A lysine set in a strand, with hydrophobic residues on either side, marks the binding site on this bacterial DUF3846 domain-containing protein. The binder is a nanobody of 118 residues. Every structure and every effect on binding described here comes from computation, not measurement.

Target sequence: MKEFEVTITETLQKSITVEAATREEAQAMVEEMWDKGDVVLDADHFVGAEFSCNDGQEIEADKPIEVLLVEPGQYARMTTIGSSLEDIQKVVGGYIQEAPFFRDPVTLVCNEEGKISGLPLNRAIRDDDGKIIDVVAGTFFICGAEGDHFSSIPKELQKKYEEKFKKPEAFLKMGRSIMAIPTEPTAANPKPDRKAPGMEL

Starting nanobody: QVQLVETGGGLVQPGGSLKLSCAASGSIFIIDFMGWYRQAPGKQRELVATMDNEGVTLSEDSVKGRFTISRDNAKNTVYLQMNSLKPEDTAVYYCNADSVSELFEDYWGQGTQVTVSS

Numbering runs sequentially along each chain, not by an antibody scheme. In the starting model that lysine, target K173, forms salt bridges with binder D98 and D106, while binder F33 rests against target F171, L172, K173 and I178. Nearby, binder D32 pairs with target R194. Each variant is compared with the parent sequence, meaning the best design up to that point.

E to A at position 54, in CDR2, is predicted to diminish binding. The glutamate only grazes target K191, and the alanine variant cannot be placed reliably on the target. So light a contact explains little, although an acid may be useful near this lysine. The edit is dropped.

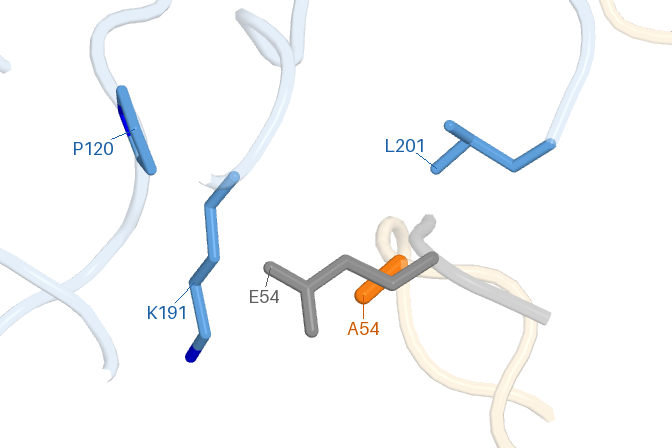
E to A at position 54 near target P120, K191 and L201, with the variant laid onto the earlier pose, the old side chain gray, the new one orange and target residues blue. Here and below, any dashes link polar atoms that lie close in one sampled model; the text follows the consensus of the predictions, so the two can differ.

D to N at position 52 and L to I at position 58, both in CDR2, are together expected to help. Where the aspartate hardly reaches target F171, N52 hydrogen-bonds to its backbone and leans on target L172. I58 keeps the leucine's contact with target M174 and adds L172 and M179. The binder shifts, bringing its L47 against target M174 and its V56 against L172, while giving up some contacts, including binder F29 with target I116. A neutral amide and a branched hydrocarbon both plausibly suit this greasy strand, but their shares cannot be separated. Both edits enter the parent sequence.

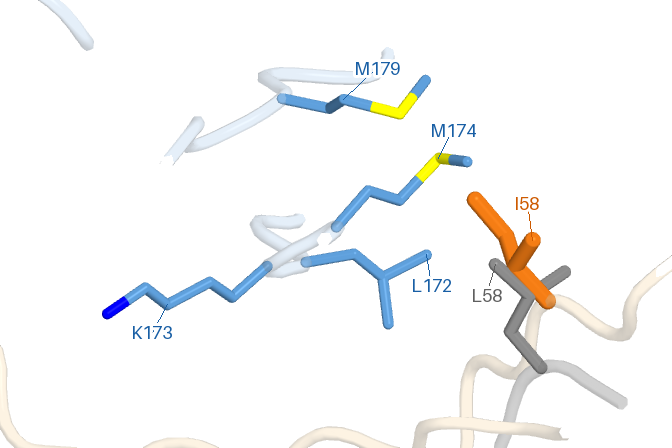
L to I at position 58, with target L172, K173, M174 and M179.

The next variant, V to L at position 56, is predicted to boost binding. Both side chains lie against target L172, and the longer leucine may cover it more fully. Over in CDR1, binder I28 also picks up target L201. L56 is carried forward.

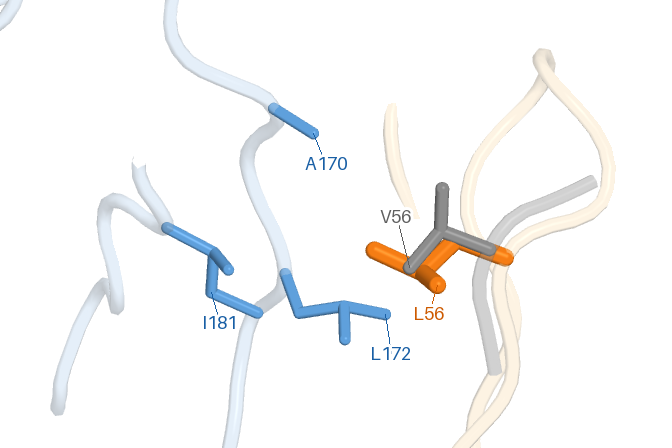
V to L at position 56, beside target A170, L172 and I181.

Two CDR1 edits, I to V at position 28 and I to V at position 30, are jointly expected to help. V28 leaves target L201 and just brushes M199, while V30 keeps target R194 but releases I116. Binder F29 regains I116, and binder S101 loses a hydrogen bond to the backbone of target K115. Smaller side chains may let the loop settle with its phenylalanine against the target's helix, though neither edit is tested alone. Both are retained.

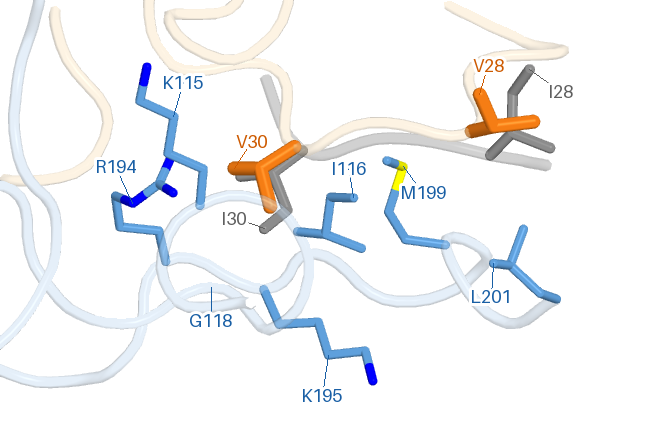
I to V at positions 28 and 30, with target K115, I116, G118, R194, K195, M199 and L201.

Combining D to G at position 32 with L to R at position 56 is predicted to diminish binding sharply. In the parent sequence, D32 makes a salt bridge with target R194 and L56 covers target L172. The variant has no dependable binding mode. Glycine removes an acid and may loosen CDR1, while arginine brings charge to a hydrophobic patch, so either or both could be responsible. Neither is kept.

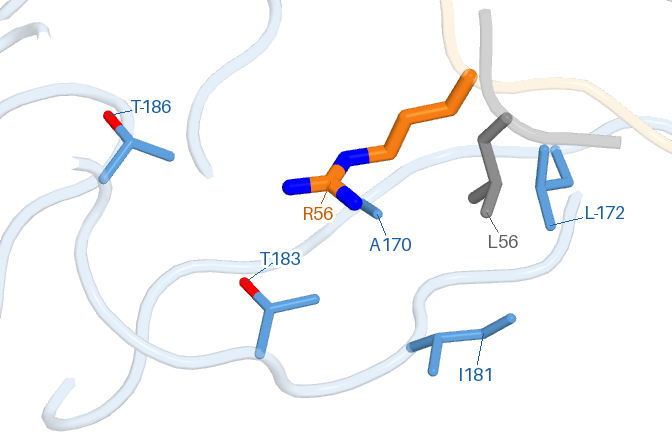
L to R at position 56, with target A170, L172, I181, T183 and T186.

In CDR3, F to M at position 104 is expected to hurt. The phenylalanine makes only glancing contact with target I132, and the methionine holds no consistent contact. The ring might help shape the loop, but the contacts do not settle the cause. F104 stays.

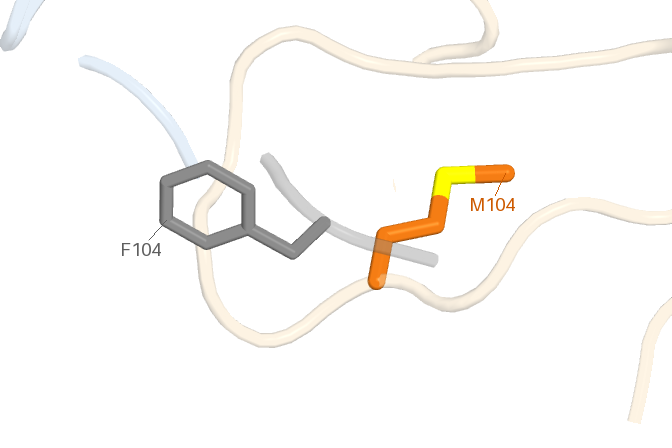
F to M at position 104, with the old binder laid onto the new pose and no target residue close enough to draw.

Binding is predicted to diminish with V to L at position 100. This CDR3 valine sits against target K115, L121 and V135, and leucine keeps the latter two while trading K115 for I178. Binder V30 gains target K195, and binder S101 recovers its hydrogen bond to the K115 backbone. These gains do not account for the result; the compact valine may simply fit better. The parent sequence is unchanged.

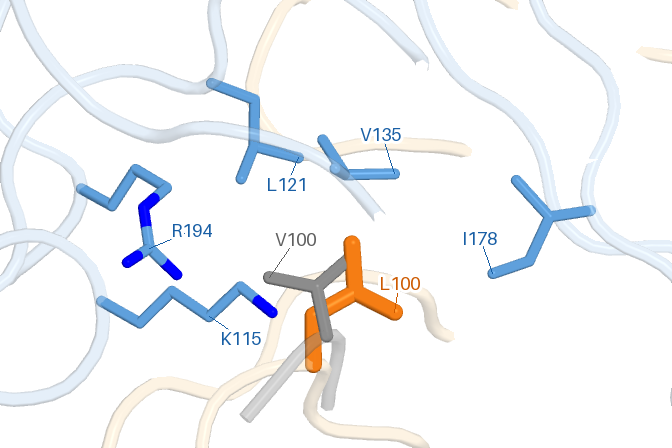
V to L at position 100, among target K115, L121, V135, I178 and R194.

F to Y at position 33, in CDR1, is expected to hurt badly. The phenylalanine nestles among target F171, L172, K173 and I178, whereas the tyrosine variant yields no trustworthy pose. The only addition is a hydroxyl, which suggests that this largely nonpolar spot lacks either room or a hydrogen-bonding partner for it. F33 remains.

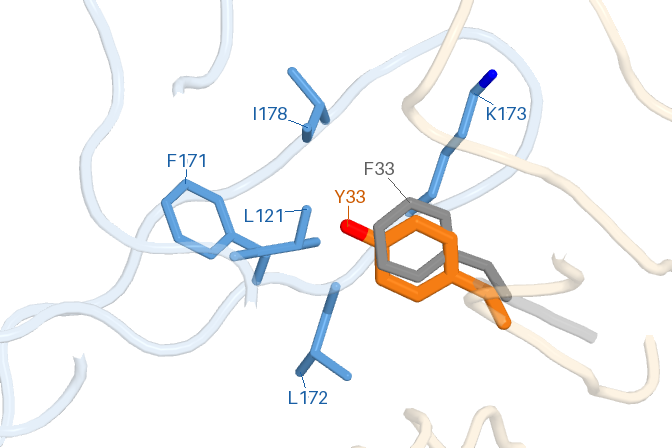
F to Y at position 33, with target L121, F171, L172, K173 and I178.

A variant with S to N at position 27 and N to R at position 96 is predicted to diminish binding. S27 in CDR1 skims target M199, and N27 makes no lasting contact. N96 in CDR3 has no stable partner in the parent sequence, but R96 brings a positive charge close to target K173. The binder moves, and its F29, V30 and F33 lose target I116, R194 and I178 respectively, while its D32 gains L121 and its S101 gains K115. Repulsion is a plausible cause, though the pairing leaves it unproven. Both edits are discarded.

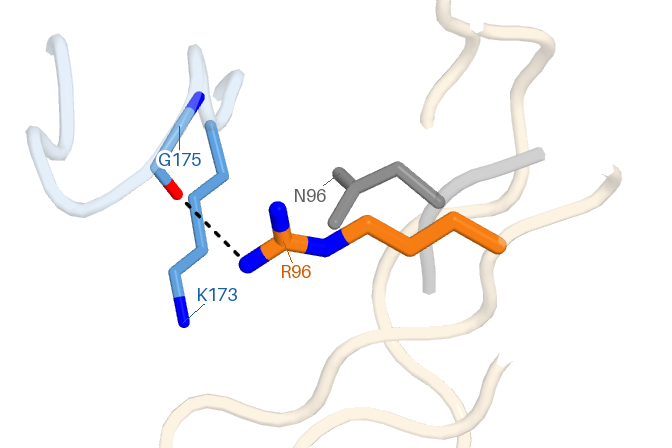
N to R at position 96, near target K173 and G175.

S to R at position 27 together with N to E at position 53 is expected to hurt. R27 reaches target P197. In CDR2, N53 only brushes target R194, whereas E53 lies against it and hydrogen-bonds to the backbone of K195. Binder V30 and I31 also gain contacts along this target loop, but binder F33 loses target I178. Extra grip on the loop may come at the expense of the hydrophobic core. Neither edit is adopted.

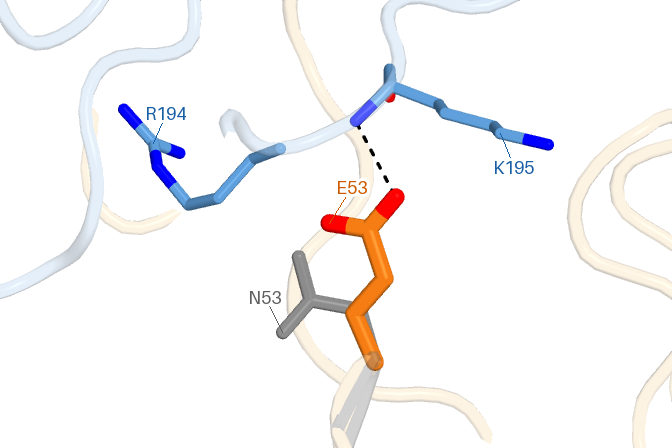
N to E at position 53, with target R194 and K195.

Pairing F to Q at position 29 with V to L at position 100 is predicted to diminish binding. Glutamine scarcely meets target I116, which the phenylalanine covers, as might be expected of a polar group facing a hydrocarbon. L100 keeps target L121 and V135 but again loses K115, whose backbone again bonds to binder S101. Since L100 is unfavorable alone, the cost of Q29 is uncertain. The pair is set aside.

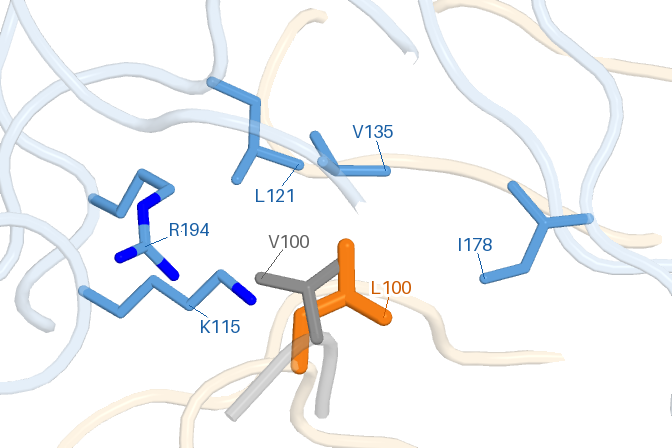
V to L at position 100, shown with target K115, L121, V135, I178 and R194.

N to S at position 52 is expected to hurt. The asparagine hydrogen-bonds to the backbone of target F171, and the serine hardly reaches that residue. A new contact between binder S101 and target K115 does not compensate. Serine is probably too short to make the bond, and N52 stays.

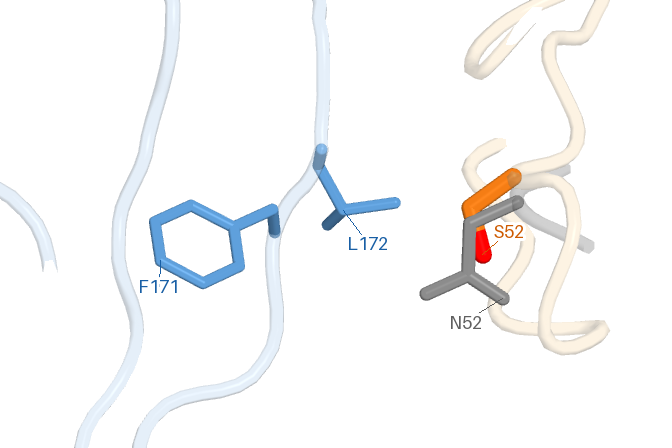
N to S at position 52, beside target F171 and L172.

D to A at position 98, in CDR3, is predicted to boost binding. The aspartate both touches target K173 and forms a salt bridge with it, while alanine keeps only the nonpolar contact. The contacts alone do not explain the gain. Possibly, stripping water from a carboxylate here costs more than the ion pair returns. A98 joins the parent sequence.

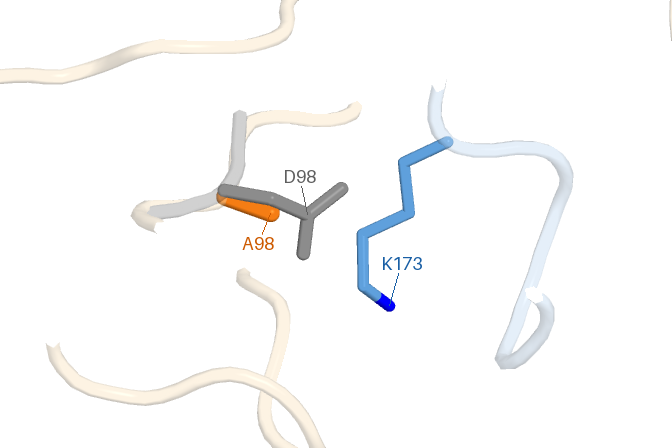
D to A at position 98, with target K173.

D to N at position 32 is predicted to leave binding about the same. The salt bridge with target R194 gives way to contact with target L121. Binder V30 also loses R194, binder E54 its salt bridge with target K191, and binder I58 its contact with target M179. The charge at position 32 therefore appears dispensable when a similarly sized amide replaces it. With no gain, D32 is kept.

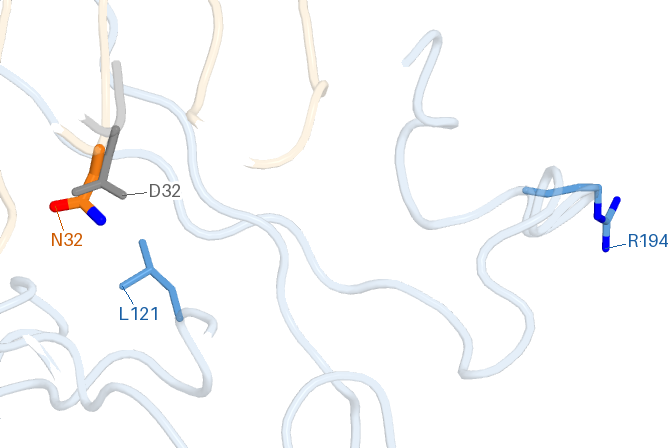
D to N at position 32, between target L121 and R194.

D to N at position 32 combined with S to A at position 101 is expected neither to help nor to hurt. N32 again exchanges target R194 for L121, with the same losses elsewhere. Serine only skirts target K115 and I116, whereas A101 rests on K115. Binder V30, L103 and D106 gain target G118, I133 and K173 respectively. The serine hydroxyl seems to matter little in this setting, and the parent sequence stands.

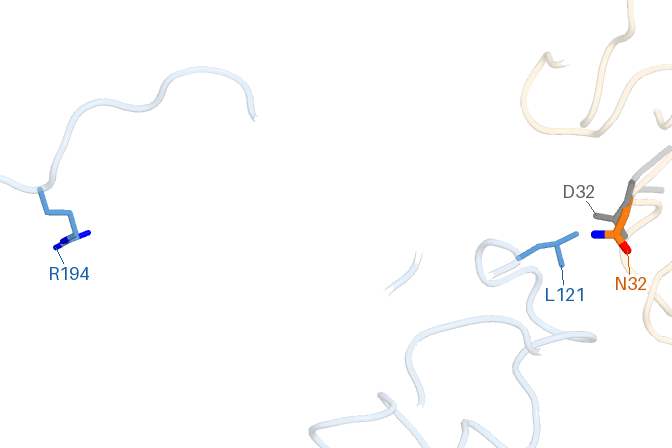
D to N at position 32, shown with target L121 and R194.

The best design overall carries V28, V30, N52, L56, I58 and A98. It is predicted to bind far better than the starting nanobody, and its interface is modelled with confidence.

Final sequence: QVQLVETGGGLVQPGGSLKLSCAASGSVFVIDFMGWYRQAPGKQRELVATMNNEGLTISEDSVKGRFTISRDNAKNTVYLQMNSLKPEDTAVYYCNAASVSELFEDYWGQGTQVTVSS

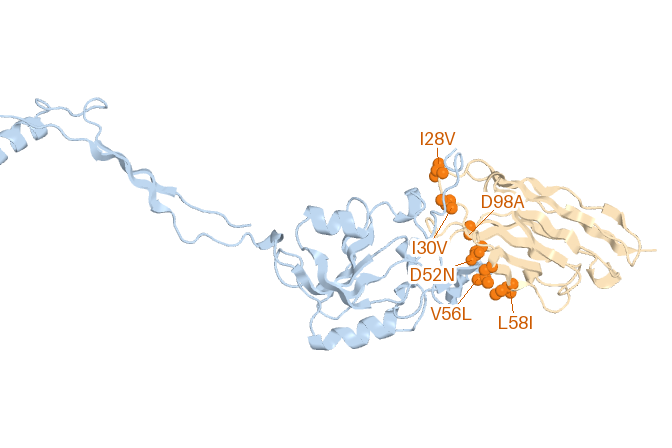
The final complex, with the target pale blue, the binder pale orange and side chains that differ from the start as orange spheres.

The predictions favor a binder that covers the target strand from F171 to M174 with nonpolar side chains and satisfies its backbone with neutral polar ones. Phenylalanine at binder position 33 sits at the center, with L56 and I58 over target L172 and L47 against M174. Binder N52, T50 and Y37 bond to the backbone of target F171, K173 and G175 respectively. Facing the K173 side chain, a small alanine at position 98 is preferred to an acid.

Around this core, the models favor compact valines at binder positions 28, 30 and 100, phenylalanine at 29 and 104, and glutamate at 54 near target K191. Position 32 accepts aspartate or asparagine. They disfavor a hydroxyl on the ring at 33, serine at 52, alanine at 54, leucine at 100 and methionine at 104. Arginine near target L172 or K173 also looks worth avoiding, although that evidence comes only from paired edits.